Q: What surface of the target does this nanobody cover?

A: The target is dodecin from Thermus thermophilus. The nanobody covers one side of a helix and a neighboring strand, where hydrophobic side chains lie beside glutamates and exposed backbone. All structures and binding effects here are computed, with none tested by experiment.

Q: Here are the sequences, numbered sequentially along each chain rather than by an antibody scheme.

Target: MGKVYKKVELVGTSEEGLEAAIQAALARARKTLRHLDWFEVKEIRGTIGEAGVKEYQVVLEVGFRLEET

Starting nanobody: DVQLVESGGGLVQPGGSLRLSCAASGFTSSNGAMGWFRQAPGKEREFIGAIFLSFNFTWYAYSEKGRFTISRDNSKNTLYLQMNSLRPEDTAVYYCAASTRNTVHREFFPYWGQGTLVTVSS

Computed backbone of the complex, before any changes:
Amino acid sequence: MGKVYKKVELVGTSEEGLEAAIQAALARARKTLRHLDWFEVKEIRGTIGEAGVKEYQVVLEVGFRLEET
Amino acid sequence: DVQLVESGGGLVQPGGSLRLSCAASGFTSSNGAMGWFRQAPGKEREFIGAIFLSFNFTWYAYSEKGRFTISRDNSKNTLYLQMNSLRPEDTAVYYCAASTRNTVHREFFPYWGQGTLVTVSS
């Protein structure tokens, strides 16, 4: 049986780092989406401040497998 | 030609530790992911964790929180899996996998090793 996934694109942000940005996106997504299965990092962006990166911005593709029943 | 060769598997007592290695050849991408999966008898291949190569950070499956550590030696093109506090439920064939995509889903990993067996038993 072929597997079917539904995907959504999210942008996670954090001033702390890439992992924190991903966690923020996933934590928020769990409030409105059920059965999150996987993610793919599509883009990493950031804003620039005086000391370097001010805010990390990670574009995620988050997927979940559609249930057969 | 991409080859991934796992080693370090074997028999270990419950509560013990084991370190797996994955020697990679032909996979020279600076982008994507390298990770570990496992497959217990009668079960689907299960994601353990992966390193994203461009960002050099590691993501773990929730169920493996705190017991397993993934690391990489870029100079030797080798991926490691340190497993601690092993349980009989950890008995499985452990696979190294690689992808040019920054993903954690098994279906998006085109390159796989042959696997190394870990048996946790008294």
């Amino acid at each position: 049986m072929g597997k079917v996934y539904k995907k959504v694109e999210l942008v996670g942000t954090s001033e702390e780092g890439l992992e924190a940005a991903i966690q923020a996106a996933l934590a928020r997504a769990r409030k409105t989406l059920r059965h999150l299965d996987w993610f793919e990092v599509k883009e990493i962006r950031g804003t620039i401040g005086e000391a370097g990166v001010k805010e990390y911005q990670v574009v995620l593709e988050v997927g979940f497998r559609l249930e057969e029943t | 030609d991409v080859q991934l060769v796992e080693s370090g598997g074997g028999l270990v007592q419950p509560g013990g530790s084991l370190r797996l290695s994955c020697a990679a050849s032909g996979f020279t991408s600076s982008n994507g992911a390298m990770g570990w999966f496992r497959q217990a008898p009668g079960k689907e291949r299960e994601f353990i964790g992966a390193i994203f190569l461009s960002f050099n950070f590691t993501w773990y499956a929730y169920s493996e929180k705190g017991r397993f550590t993934i690391s990489r030696d870029n100079s030797k093109n080798t991926l490691y899996l340190q497993m601690n506090s092993l349980r009989p439920e950890d008995t499985a064939v452990y696979y190294c996998a690689a992808s040019t995509r920054n993903t954690v889903h098994r279906e998006f990993f085109p390159y796989w090793g042959q696997g190394t067996l870990v048996t946790v038993s008294s």

What happens when binder Phe55 goes to Gly and Asn102 to Leu?

A: Phe55, in CDR2, rests against target Leu18, Val41 and Ile44. Asn102, in CDR3, touches that same Val41 and shares a backbone hydrogen bond with it. The pair is predicted to be deleterious, and the variant has no reliable pose. Losing the ring probably removes useful packing, but neither swap is isolated.

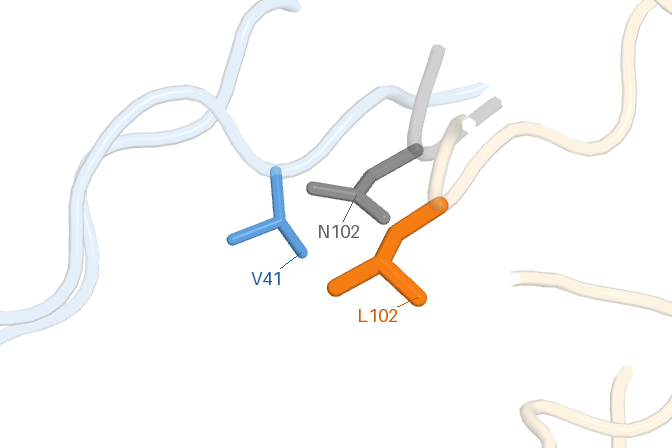
Binder Asn102 to Leu beside target Val41, with the old side chain gray, the new one orange and the target blue. Each close-up shows one of several predicted models, with close polar atoms joined by dashes; the text counts only contacts that most of the models share.

Q: What about Asn102 to Thr with Thr103 to Leu?

A: These CDR3 neighbors touch target Val41 and Glu40, respectively. The variant is inferior by the score, so the start remains the incumbent, the best design so far. Its placement is too uncertain to show which swap is responsible.

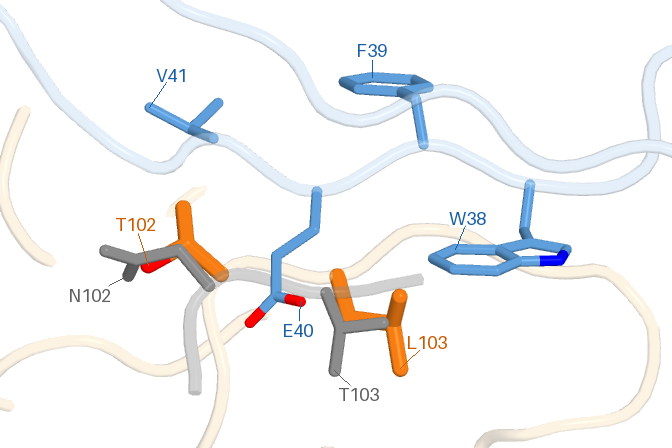
Binder Asn102 to Thr and Thr103 to Leu, with target Trp38 through Val41.

Q: And Trp59 to Phe, in CDR2?

A: Trp59 spans target Ile22, Gln23 and Leu26 on the helix and Phe39 on the strand. The swap is predicted to be neutral, and Trp stays. A smaller aromatic may suffice, though no dependable pose shows how it would sit.

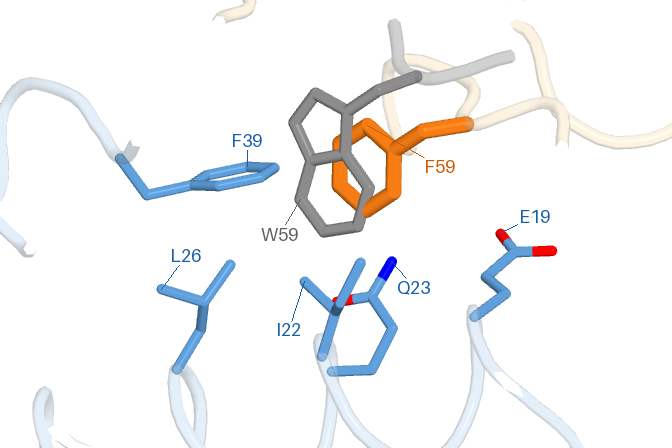
Binder Trp59 to Phe among target Glu19, Ile22, Gln23, Leu26 and Phe39.

Q: How does Phe57 to Asp fare?

A: This CDR2 ring lies against target Glu19 and Ile22. The swap is expected to reduce affinity and is dropped. The new contacts are uncertain, but a carboxylate would plausibly give up packing and repel the target's Glu19.

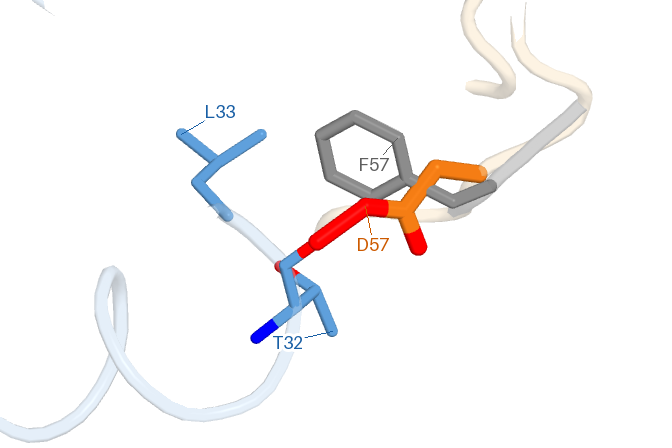
Binder Phe57 to Asp, with the old binder laid onto the new pose near target Thr32 and Leu33.

Q: What does Phe108 to Leu do?

A: Phe108, in CDR3, only grazes target Trp38. The swap is computed to be favorable and joins the incumbent. Leu108 merely brushes target Glu40, but elsewhere the binder's framework Glu44 gains a salt bridge to target Lys3, and binder Thr103 gains a hydrogen bond to the backbone of target Phe39. The benefit may be indirect, through how the loop settles.

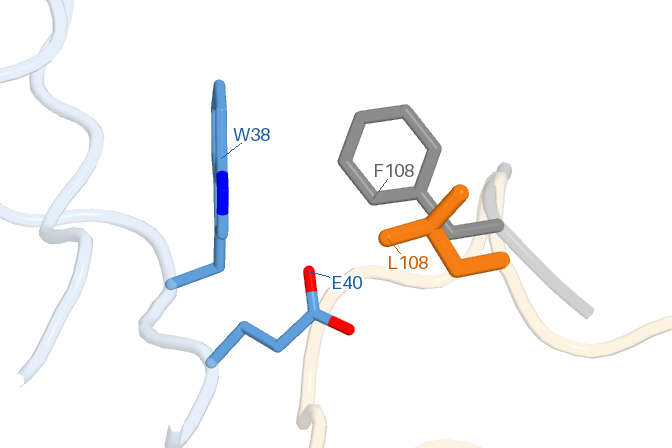
Binder Phe108 to Leu near target Trp38 and Glu40.

Q: What about Phe55 to Ile?

A: The ring reaches target Leu18, Val41 and Ile44. This variant is inferior to the incumbent by the score. Ile keeps only the Leu18 contact, and although binder Phe52 picks up target Val41, binder Thr103 loses its hydrogen bond. A side chain that branches close to the backbone may fit this patch poorly.

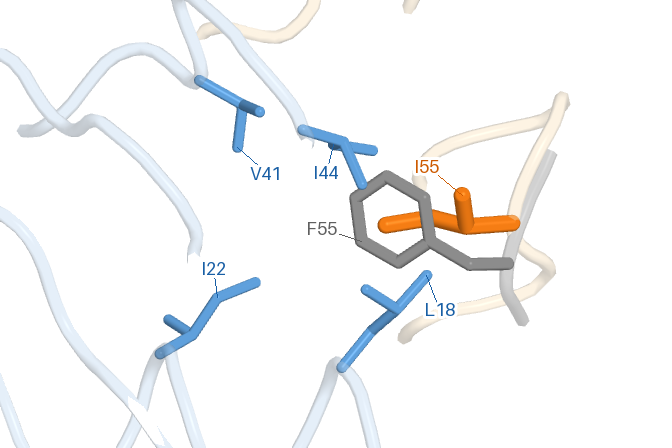
Binder Phe55 to Ile with target Leu18, Ile22, Val41 and Ile44.

Q: And Phe57 to Leu together with Asn102 to Ile?

A: Phe57 touches target Glu19 and Ile22, while Asn102 pairs with target Val41. The combination is predicted to be beneficial, and both swaps carry forward. Leu57 retains only the Glu19 contact, and Ile102 preserves both the backbone bond and the packing at Val41. Ile favors strand geometry and suits a valine neighbor, which may help, but the credit cannot be divided.

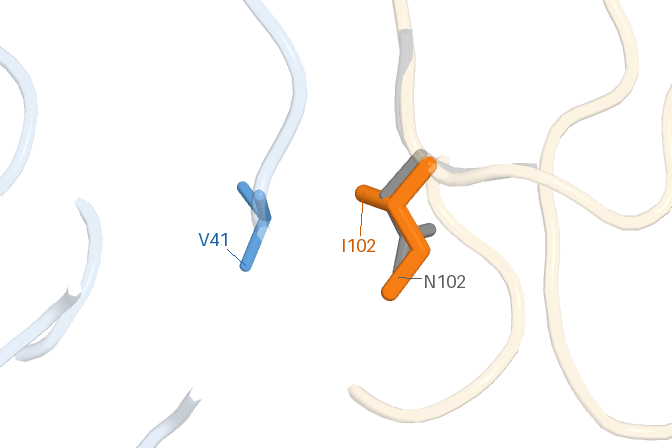
Binder Asn102 to Ile beside target Val41.

Q: What happens with Thr103 to Asn?

A: Thr103 leans on target Glu40 and hydrogen-bonds to the backbone of target Phe39. The swap is computed to be strongly unfavorable, and no trustworthy pose emerges. Asn is also polar, but probably cannot put a donor where the threonine hydroxyl sits.

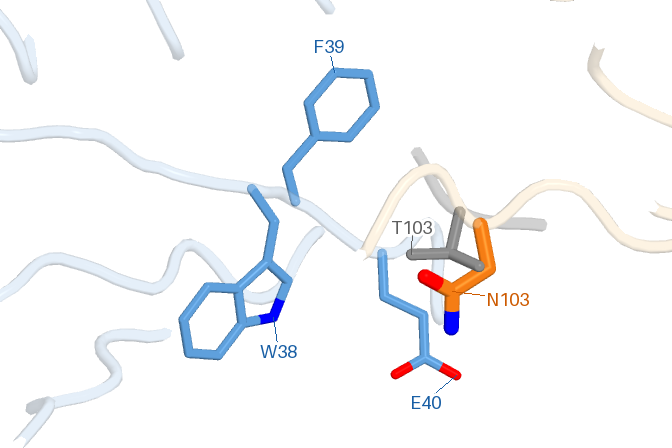
Binder Thr103 to Asn with target Trp38, Phe39 and Glu40.

Q: And Thr103 to Met?

A: The starting contacts are the same, target Glu40 and the Phe39 backbone. Met is expected to reduce affinity greatly, so Thr stays. The pose is again unresolved. With both polar and hydrophobic replacements disfavored, the position seems to need threonine's compact shape, its hydroxyl, or both.

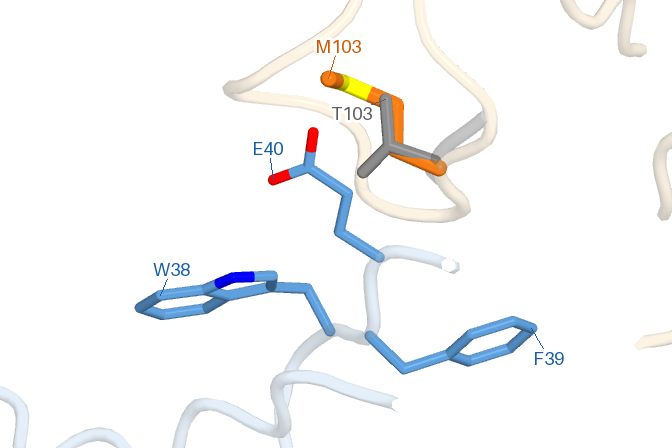
Binder Thr103 to Met with target Trp38, Phe39 and Glu40.

Q: How about the adjacent Val104 to Thr?

A: Val104 contacts target Trp38 and Phe39, pairing backbone to backbone with the latter. The variant is superior by the score and becomes the incumbent. Thr gives up Trp38 but keeps both Phe39 interactions and adds a side-chain hydrogen bond to that residue's backbone. Binder framework Tyr62 also meets target Arg30. The likely advantage is an added hydroxyl in nearly the same shape.

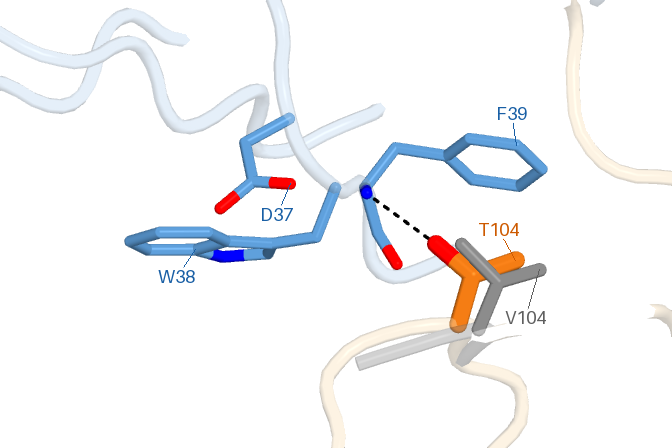
Binder Val104 to Thr beside target Asp37, Trp38 and Phe39.

Q: What does Leu57 to Tyr do?

A: Leu57 sits against target Glu19. The swap is predicted to be strongly deleterious. Tyr keeps that contact and hydrogen-bonds to target Gln23, but other contacts shift. Binder Phe55 trades target Ile44 for Ile22, binder Trp59 loses that Ile22, and binder Arg101 stops packing against target Glu40. The bulky ring may disturb more than its new bond repays.

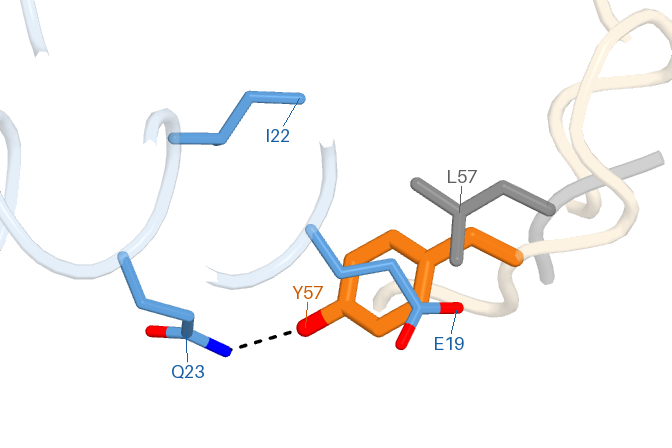
Binder Leu57 to Tyr with target Glu19, Ile22 and Gln23.

Q: And Leu57 to His?

A: Again the leucine's partner is target Glu19. His is computed to be unfavorable, leaving Leu in place. It both touches and hydrogen-bonds to that glutamate, while binder Tyr62 loses target Arg30. Fit seems to matter more here than an added polar bond.

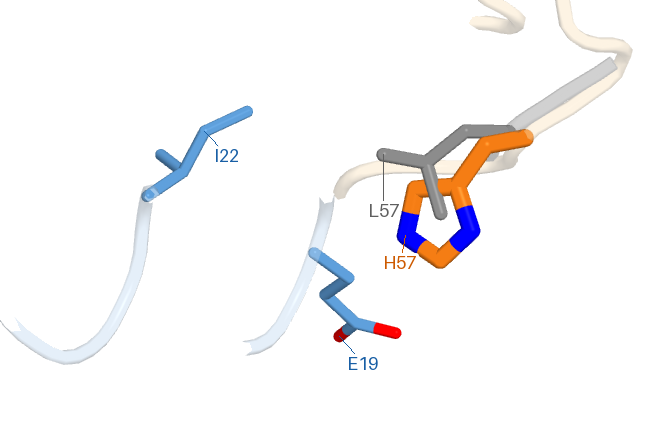
Binder Leu57 to His near target Glu19 and Ile22.

Q: What about Arg101 to His, in CDR3?

A: Arg101 lies along target Glu40 and forms a salt bridge with it, though the target's positive Lys42 is close by. The swap is expected to reduce affinity. His makes only a hydrogen bond to Glu40, and binder Tyr62 again parts from target Arg30. The salt bridge apparently outweighs any repulsion from the lysine.

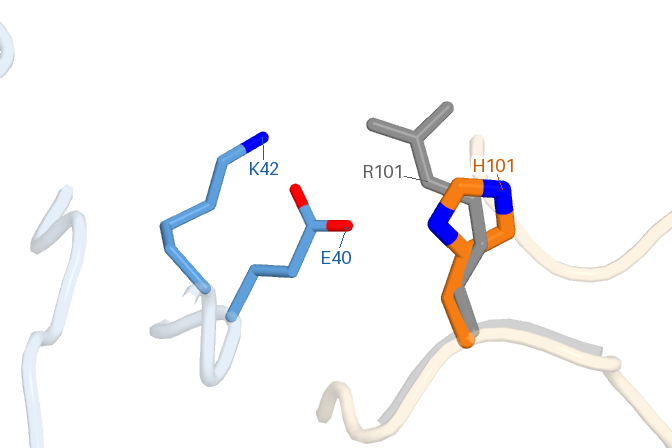
Binder Arg101 to His with target Glu40 and Lys42.

Q: How does Phe55 to Leu fare?

A: In the incumbent, Phe55 touches target Leu18 and Ile44. The swap is predicted to be slightly beneficial and is kept. Leu holds on to Ile44 alone, whereas the earlier Ile swap keeps only Leu18. Reaching target Ile44 may therefore matter more, though the margin is small.

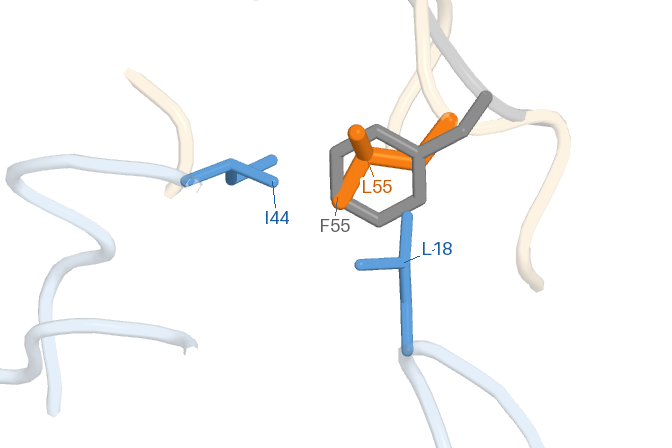
Binder Phe55 to Leu beside target Leu18 and Ile44.

Q: And Leu57 to Val?

A: Leu57 still rests on target Glu19. The variant is slightly inferior by the score and is set aside. Val keeps that contact, and binder Leu55 gains target Leu18, so the contacts do not explain the small decline.

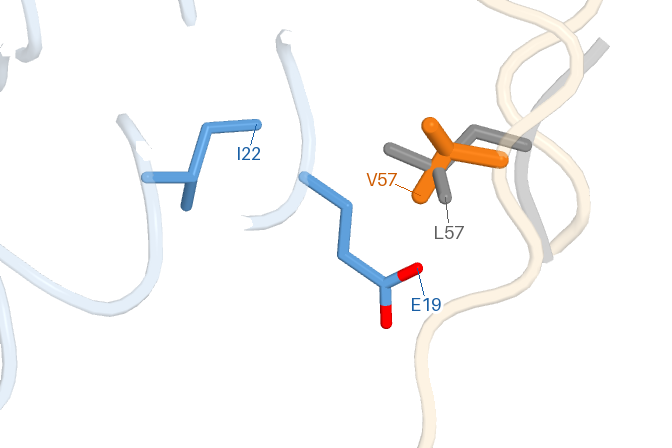
Binder Leu57 to Val near target Glu19 and Ile22.

Q: Which design comes out best overall?

A: The one carrying Phe55 to Leu, Phe57 to Leu, Asn102 to Ile, Val104 to Thr and Phe108 to Leu. It is far superior to the start by the score, and its interface is predicted with confidence.

Its sequence is: DVQLVESGGGLVQPGGSLRLSCAASGFTSSNGAMGWFRQAPGKEREFIGAIFLSLNLTWYAYSEKGRFTISRDNSKNTLYLQMNSLRPEDTAVYYCAASTRITTHRELFPYWGQGTLVTVSS

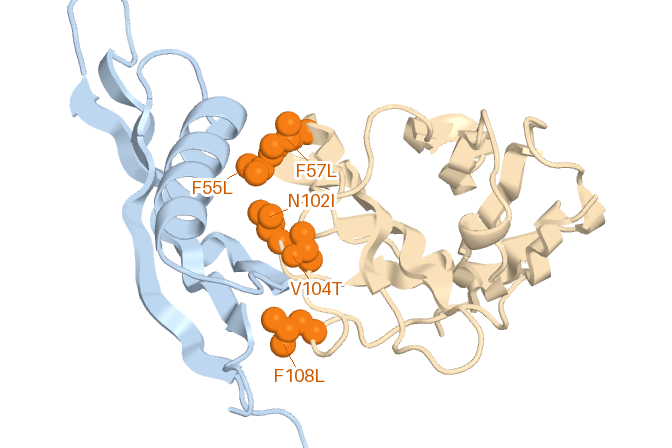
The whole final complex, with the target pale blue, the binder pale orange and side chains that differ from the start as orange spheres.

Q: What does this target want from a binder?

A: The predictions favor a CDR3 that pairs with the target strand at Phe39 and Val41. That means Thr at binder positions 103 and 104, offering hydroxyls to the target backbone, and Arg101 for a salt bridge to target Glu40. Binder Ile102 fits, though its benefit is seen only alongside Leu57, and Leu is preferred to Phe at the peripheral position 108.

In CDR2, they favor Leu55 reaching target Ile44, a medium-sized nonpolar residue at 57, and an aromatic at 59, where Trp spans helix and strand. Binder Phe52 and His105 touch target Phe39 and Trp38, and framework Glu44 and Tyr62 reach target Lys3 and Arg30, but no swap tests their importance.

The predictions weigh against Ile at binder position 55, Asp or polar rings at 57, His at 101 and replacing Thr103. An extra hydrogen bond appears most useful when the side chain that brings it keeps the shape that already fits.